User: The target is EIICBA-Glc 2 from Pasteurellaceae, possibly just one domain of it: MGILDSLKNRCCTKKATTESSSSALSLEDKAEKFIEALGGSGNIEVLDTCITRLRLVLKDRSLVNKTRLNELGSKGNVKVGEFGLQVIIGSKAIPLAEVMRTKL
The starting binder is a nanobody: QVQLQQSGGGLVQAGGSLRLSCAASGRTRSVSIMGWFRQAPGKEREFVGGIDRIEATTTYADSVRGRFTISRDDAKATVYLQMNSLKPEDTAVYYCATRARSDGYPSYSGLDIWGQGTQVTVSS
Where do they meet?

Advisor: The site spans the target's N-terminal segment around L4, L7 and R10, strand residues including D48 and R55, and a helix bearing R101. All three binder CDRs contribute, along with framework F47. Numbering runs sequentially along each chain, with no antibody scheme. Every structure and every shift in binding here is computed, not measured.

User: Taking that nanobody as the parent, could the replacement S107R boost its predicted affinity?

Advisor: No, it likely reduces binding. The binder's S107, in CDR3, hydrogen-bonds to the target's D5 and the backbone of L4. Arginine might seem a good partner for D5, but the mutant cannot be placed reliably on the target. The long side chain may lack room so close to the target's backbone.

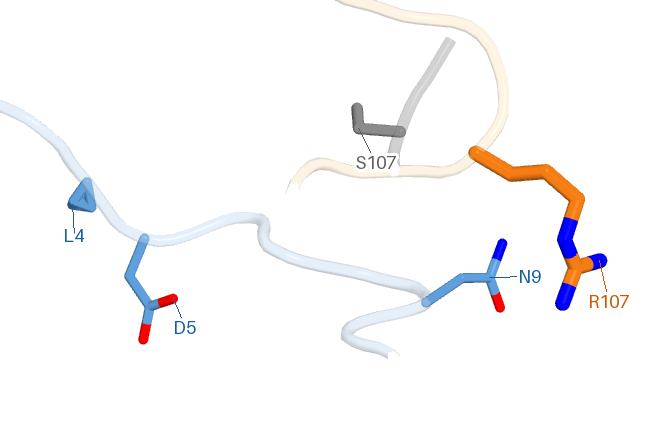
Close-up of S107R near target L4, D5 and N9, with the old side chain gray, the new one orange and target residues blue. Dashes in these pictures mark polar contacts in a single prediction; the description keeps to bonds found in a majority of the models.

User: If the V31L and Y108L double mutant were made, would its modelled grip weaken?

Advisor: Yes, its grip is predicted to loosen. V31 in CDR1 only grazes target V46, while Y108 in CDR3 lies against target L4 and L7 and makes a backbone-to-backbone hydrogen bond with L4. The mutant has no dependable docked structure. Losing the aromatic ring could matter, but the replacements cannot be judged separately.

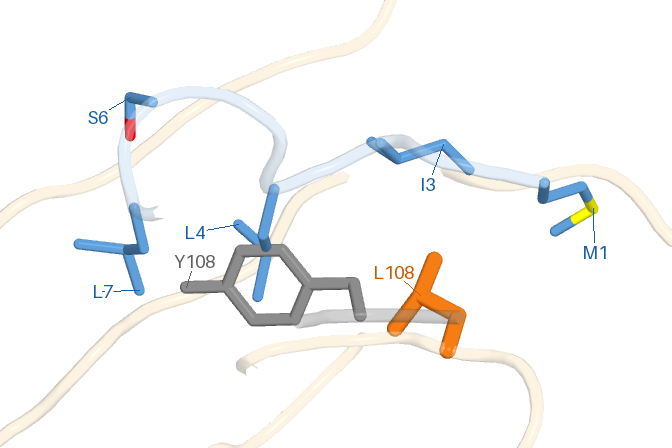
Close-up of Y108L with target I3, L4, S6 and L7.

User: True or false: Y108W would cost the binder some predicted binding.

Advisor: False; it is predicted to gain binding. Tryptophan keeps the backbone bond to target L4 and the contacts with L4 and L7, and adds a hydrogen bond to target S6, although binder P106 loses touch with target R55. A broad ring with a hydrogen-bond donor plausibly suits these leucines and their polar neighbor. This mutant becomes the parent.

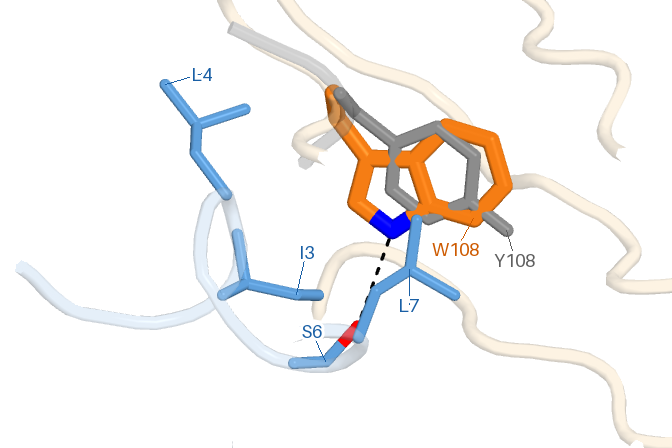
Close-up of Y108W with target I3, L4, S6 and L7.

User: How does S107T rate as a modification?

Advisor: Neutral for binding, most likely. Threonine gives up serine's hydrogen bond to the target's L4 backbone and only brushes L4, D5 and L7, while binder I54 gains contact with target V57. That hydrogen bond appears dispensable when the side chain stays small. The parent keeps serine.

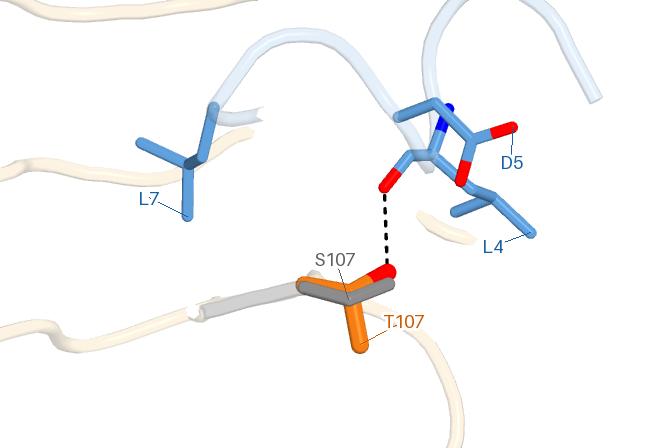
Close-up of S107T with target L4, D5 and L7.

User: Evaluate the effect of S109M on computed affinity.

Advisor: Predicted affinity decreases. Methionine at this CDR3 position touches target L4, as serine does, and finds no new partner. Meanwhile binder S102 stops resting against target T49, and binder S107 loses its bond to the L4 backbone. The longer side chain may nudge the loop out of place, so serine stays.

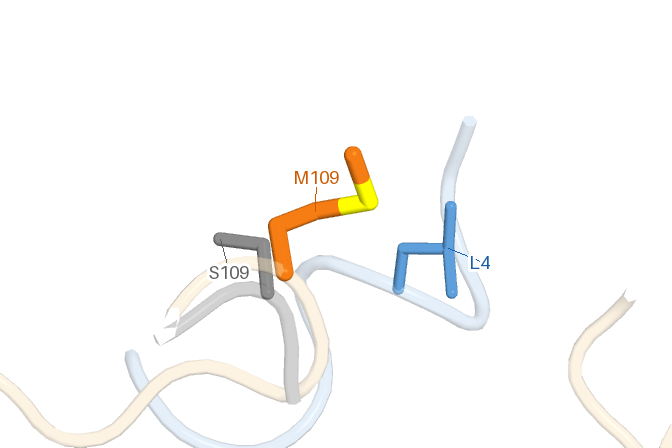
Close-up of S109M with target L4.

User: Claim: the I33R mutant and the parent are predicted to bind about equally. True or false?

Advisor: False; the mutant is expected to bind far worse. I33 in CDR1 makes a hydrophobic contact with target L7, and with arginine no trustworthy complex emerges. A long, charged side chain is probably a poor substitute for a compact, nonpolar one against that leucine.

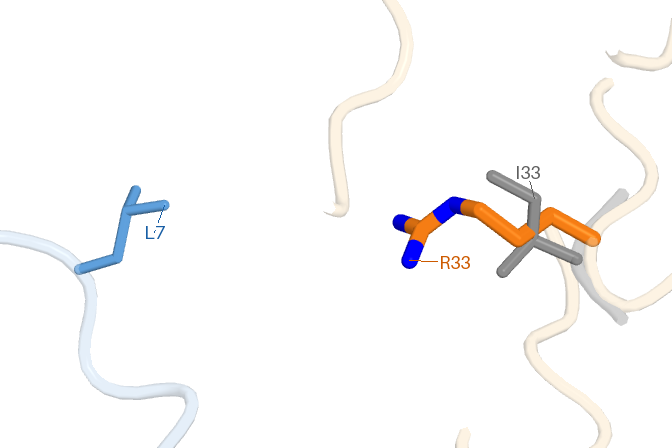
Close-up of I33R with target L7.

User: Could S107F strengthen binding in the model?

Advisor: No, it likely reduces binding sharply. Phenylalanine cannot offer serine's side-chain hydrogen bond to the target's L4 backbone, and the binder's placement becomes uncertain. Since threonine drops that bond at no evident cost, while arginine and phenylalanine both fare badly, bulk is the likelier problem.

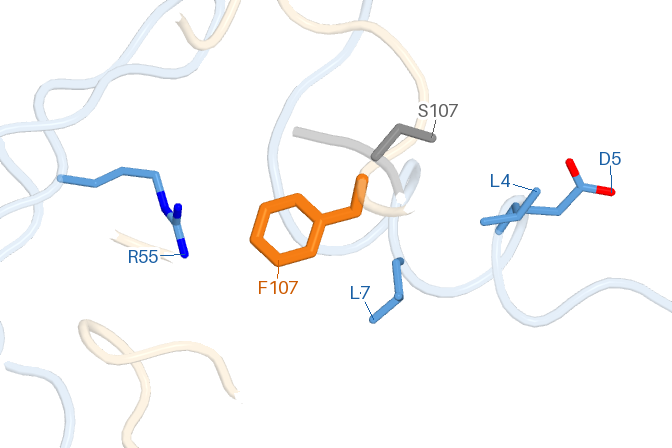
Close-up of S107F with target L4, D5, L7 and R55.

User: Would an I33W mutant be expected to lose grip?

Advisor: Yes, its predicted grip loosens greatly. The parent's isoleucine sits against target L7, whereas the tryptophan mutant settles into no credible arrangement. Hydrophobicity alone is apparently not enough. Taken with I33R, this suggests a space too tight for large side chains.

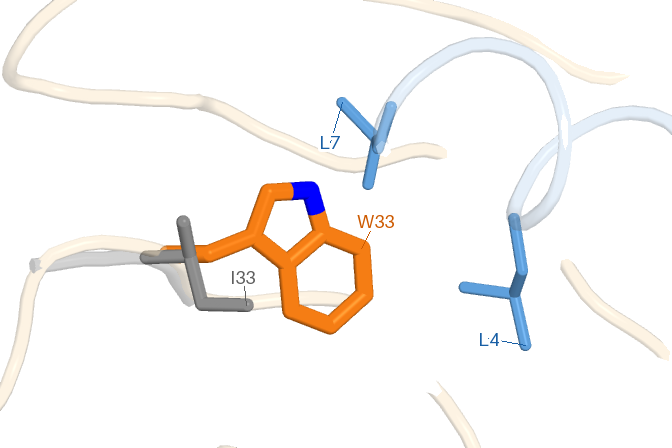
Close-up of I33W with target L4 and L7.

User: True or false: I33T with P106F would cost predicted binding.

Advisor: True, much of the modelled binding is lost. In the parent, I33 meets target L7, and P106 in CDR3 meets target L7 and C11. How the mutant would dock is unresolved. Threonine makes a hydrophobic contact more polar, while phenylalanine adds bulk and removes proline's restraint on the loop. Either could be responsible.

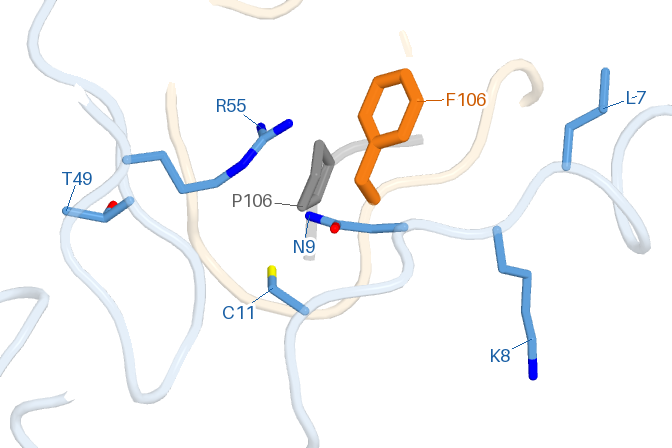
Close-up of P106F with target L7, K8, C11 and R55.

User: Rate V31N together with S102D.

Advisor: Very harmful to binding, most likely. V31 has only slight contact with target V46, but S102 in CDR3 hydrogen-bonds to target D48, T49 and R101. The mutant yields no reliable complex. Aspartate would bring a negative charge beside D48, which may be unfavorable, though V31N could contribute as well.

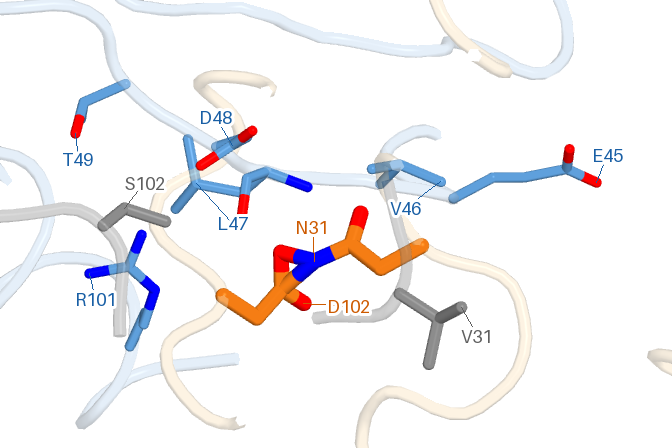
Close-up of S102D and V31N, laid onto the parent's pose, with target V46, D48, T49 and R101.

User: What is the computed effect of S32R plus S102Y on affinity?

Advisor: Predicted affinity falls steeply. Both serines, S32 in CDR1 and S102 in CDR3, hydrogen-bond to target D48, and with both replaced the binding arrangement is in doubt. Arginine could in principle pair with D48, but two large side chains may crowd it. Their individual effects are unknown.

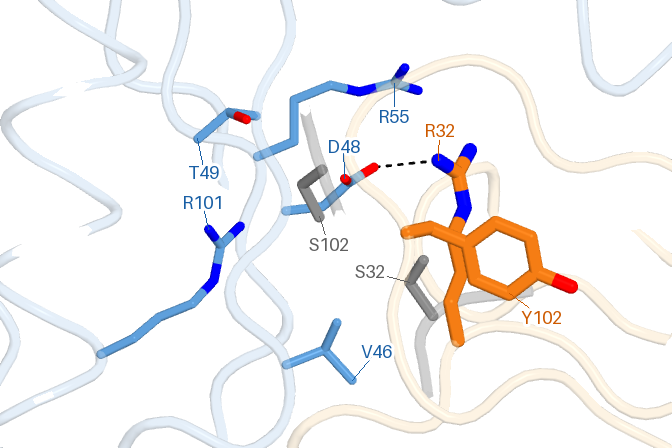
Close-up of S32R and S102Y with target V46, D48, T49, R55 and R101.

User: Claim: the R99G mutant matches the parent in predicted binding. True or false?

Advisor: False; the mutant is expected to bind worse. R99 in CDR3 forms a salt bridge with target D48 and a hydrogen bond to the T49 backbone, though it also lies near the like-charged target R55. Glycine removes the whole side chain, and no clear docking remains. The attractions seem to outweigh the repulsion, and glycine may also slacken the loop.

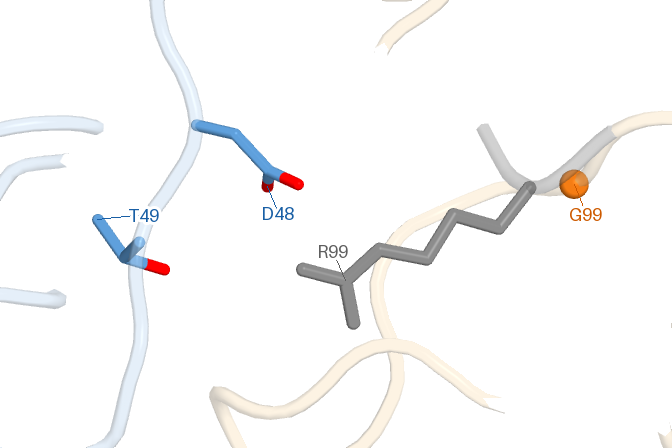
Close-up of R99G with target D48 and T49.

User: Could E55T raise the predicted affinity?

Advisor: Yes, it likely boosts binding substantially. The binder's E55, in CDR2, lies against target R10 and V80, with a salt bridge to R10 and a hydrogen bond to target Q86. Threonine keeps the packing but neither polar link, and binder S109 loses contact with target L4. These contacts do not explain the gain. Perhaps a short, neutral side chain fits more easily or costs less to take out of water. E55T joins Y108W in the new parent.

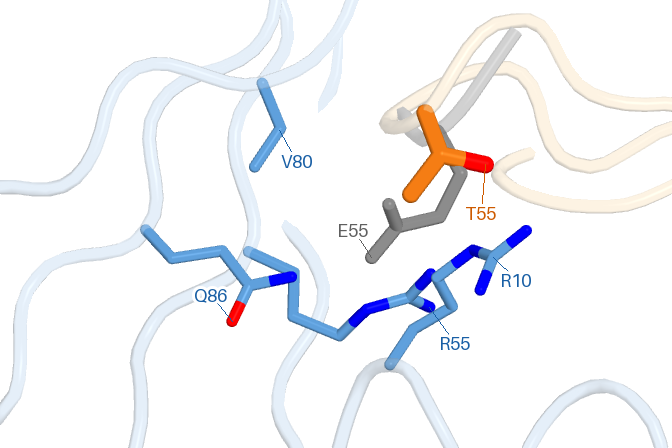
Close-up of E55T with target R10, R55, V80 and Q86.

User: If S102L and Y105S were made together, would the modelled grip weaken?

Advisor: No, its grip is predicted to tighten considerably. Leucine gives up the hydrogen bonds of S102 but still lies against target D48 and T49, and nestles against A97, E98 and R101 of the target helix. Also in CDR3, Y105 touches target C11, C12 and I51, whereas serine there has no lasting partner.

Elsewhere, binder S30 and the backbone of binder A100 gain hydrogen bonds to target R101. Binder R99 loses its bond to T49 but also its closeness to target R55. Leucine plausibly fills a nonpolar space between strand and helix, yet neither replacement is seen alone, so the credit belongs to the pair. Both pass into the parent.

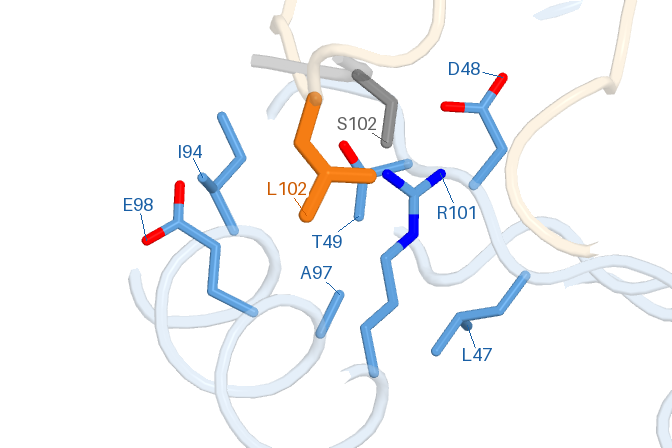
Close-up of S102L with target D48, T49, A97, E98 and R101.

User: True or false: I54W would give up some predicted binding.

Advisor: True, the expected loss is large. I54 in CDR2 rests on the target strand at R55, L56 and V57. With tryptophan, the binder cannot be positioned with any assurance. The ring is probably too large for a surface that isoleucine fits closely.

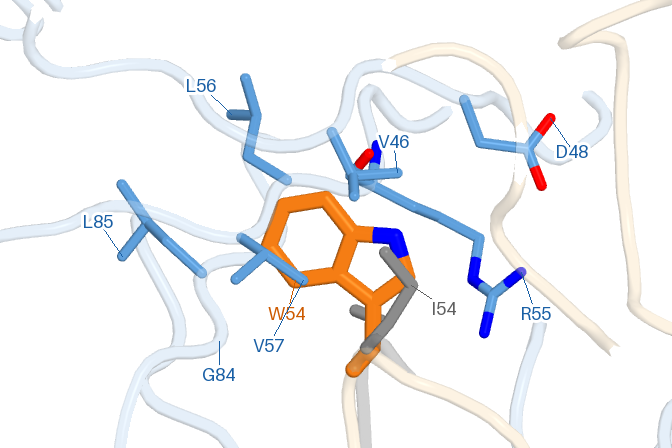
Close-up of I54W, laid onto the parent's pose, with target V46, R55, L56 and V57.

User: How do D52S and I54V rate as a pair?

Advisor: Strongly harmful to binding, most likely. D52 in CDR2 forms a salt bridge with target R55 and touches target L7, while serine keeps no stable contact. Valine at 54 still reaches R55 but no longer target L56 or V57. Binder R53 gains contact with target V46, but binder I33 parts from L7, and binder F47 from target I3 and L4. Lost charge pairing and thinner packing could both contribute, in unknown shares.

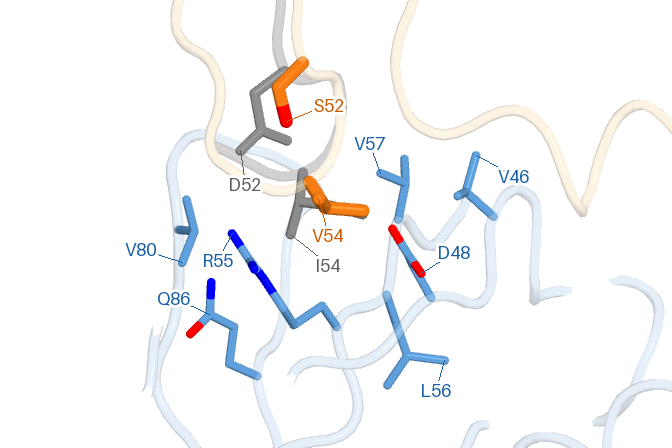
Close-up of D52S and I54V with target V46, R55, L56 and V57.

User: Evaluate V31G for its effect on computed affinity.

Advisor: Predicted affinity drops sharply. Valine merely skims target V46, and glycine skims target R101, so the direct contacts explain little. However, binder S30 loses its hydrogen bond to R101, binder T55 leaves target R10, and binder P106 leaves target L7. Valine may support the shape of CDR1, which would also fit the poor showing of the double mutants containing V31L and V31N.

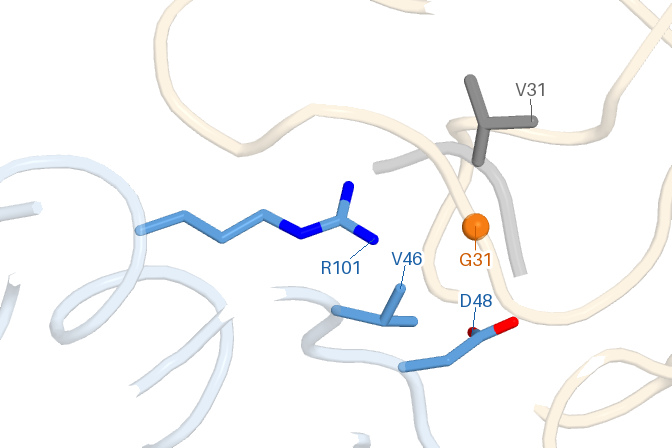
Close-up of V31G with target V46, D48 and R101.

User: Which design comes out best overall?

Advisor: The one carrying E55T, S102L, Y105S and Y108W. It is predicted to bind far better than the starting nanobody, and its interface is modelled with confidence. Its sequence is: QVQLQQSGGGLVQAGGSLRLSCAASGRTRSVSIMGWFRQAPGKEREFVGGIDRITATTTYADSVRGRFTISRDDAKATVYLQMNSLKPEDTAVYYCATRARLDGSPSWSGLDIWGQGTQVTVSS

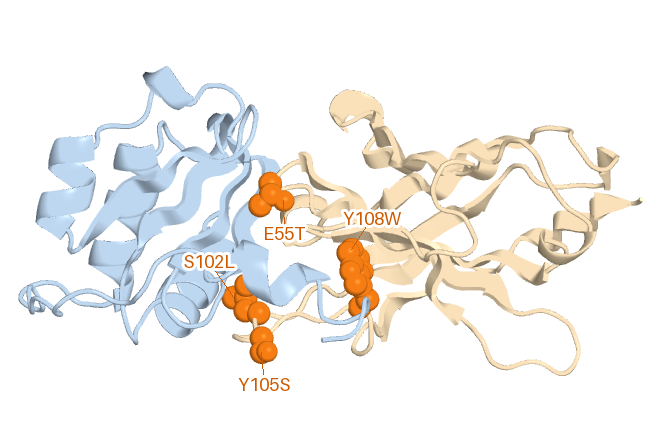
The whole final complex, with the target pale blue, the binder pale orange and side chains that differ from the start as orange spheres.

User: What does this target want from a binder?

Advisor: The predictions favor hydrophobic cover for the target's I3, L4 and L7, supplied by binder I33, F47, P106 and W108, with the tryptophan also hydrogen-bonding to target S6. On the strands, they favor isoleucine at binder 54 and complementary polar partners: binder R99 and S32 for target D48, and binder D52 for target R55. Binder R27 and R29 add hydrogen bonds to the target's backbone, though neither is varied here.

Near target R10, they prefer threonine to glutamate at binder 55, with binder T57 and T59 providing hydrogen bonds. Leucine at binder 102, against the target helix, is favored in combination with serine at 105.

They argue against large side chains at binder 33, 54 and 107, methionine at 109, and glycine at 31 or 99. Even a residue with little direct contact, such as binder V31, can be worth keeping.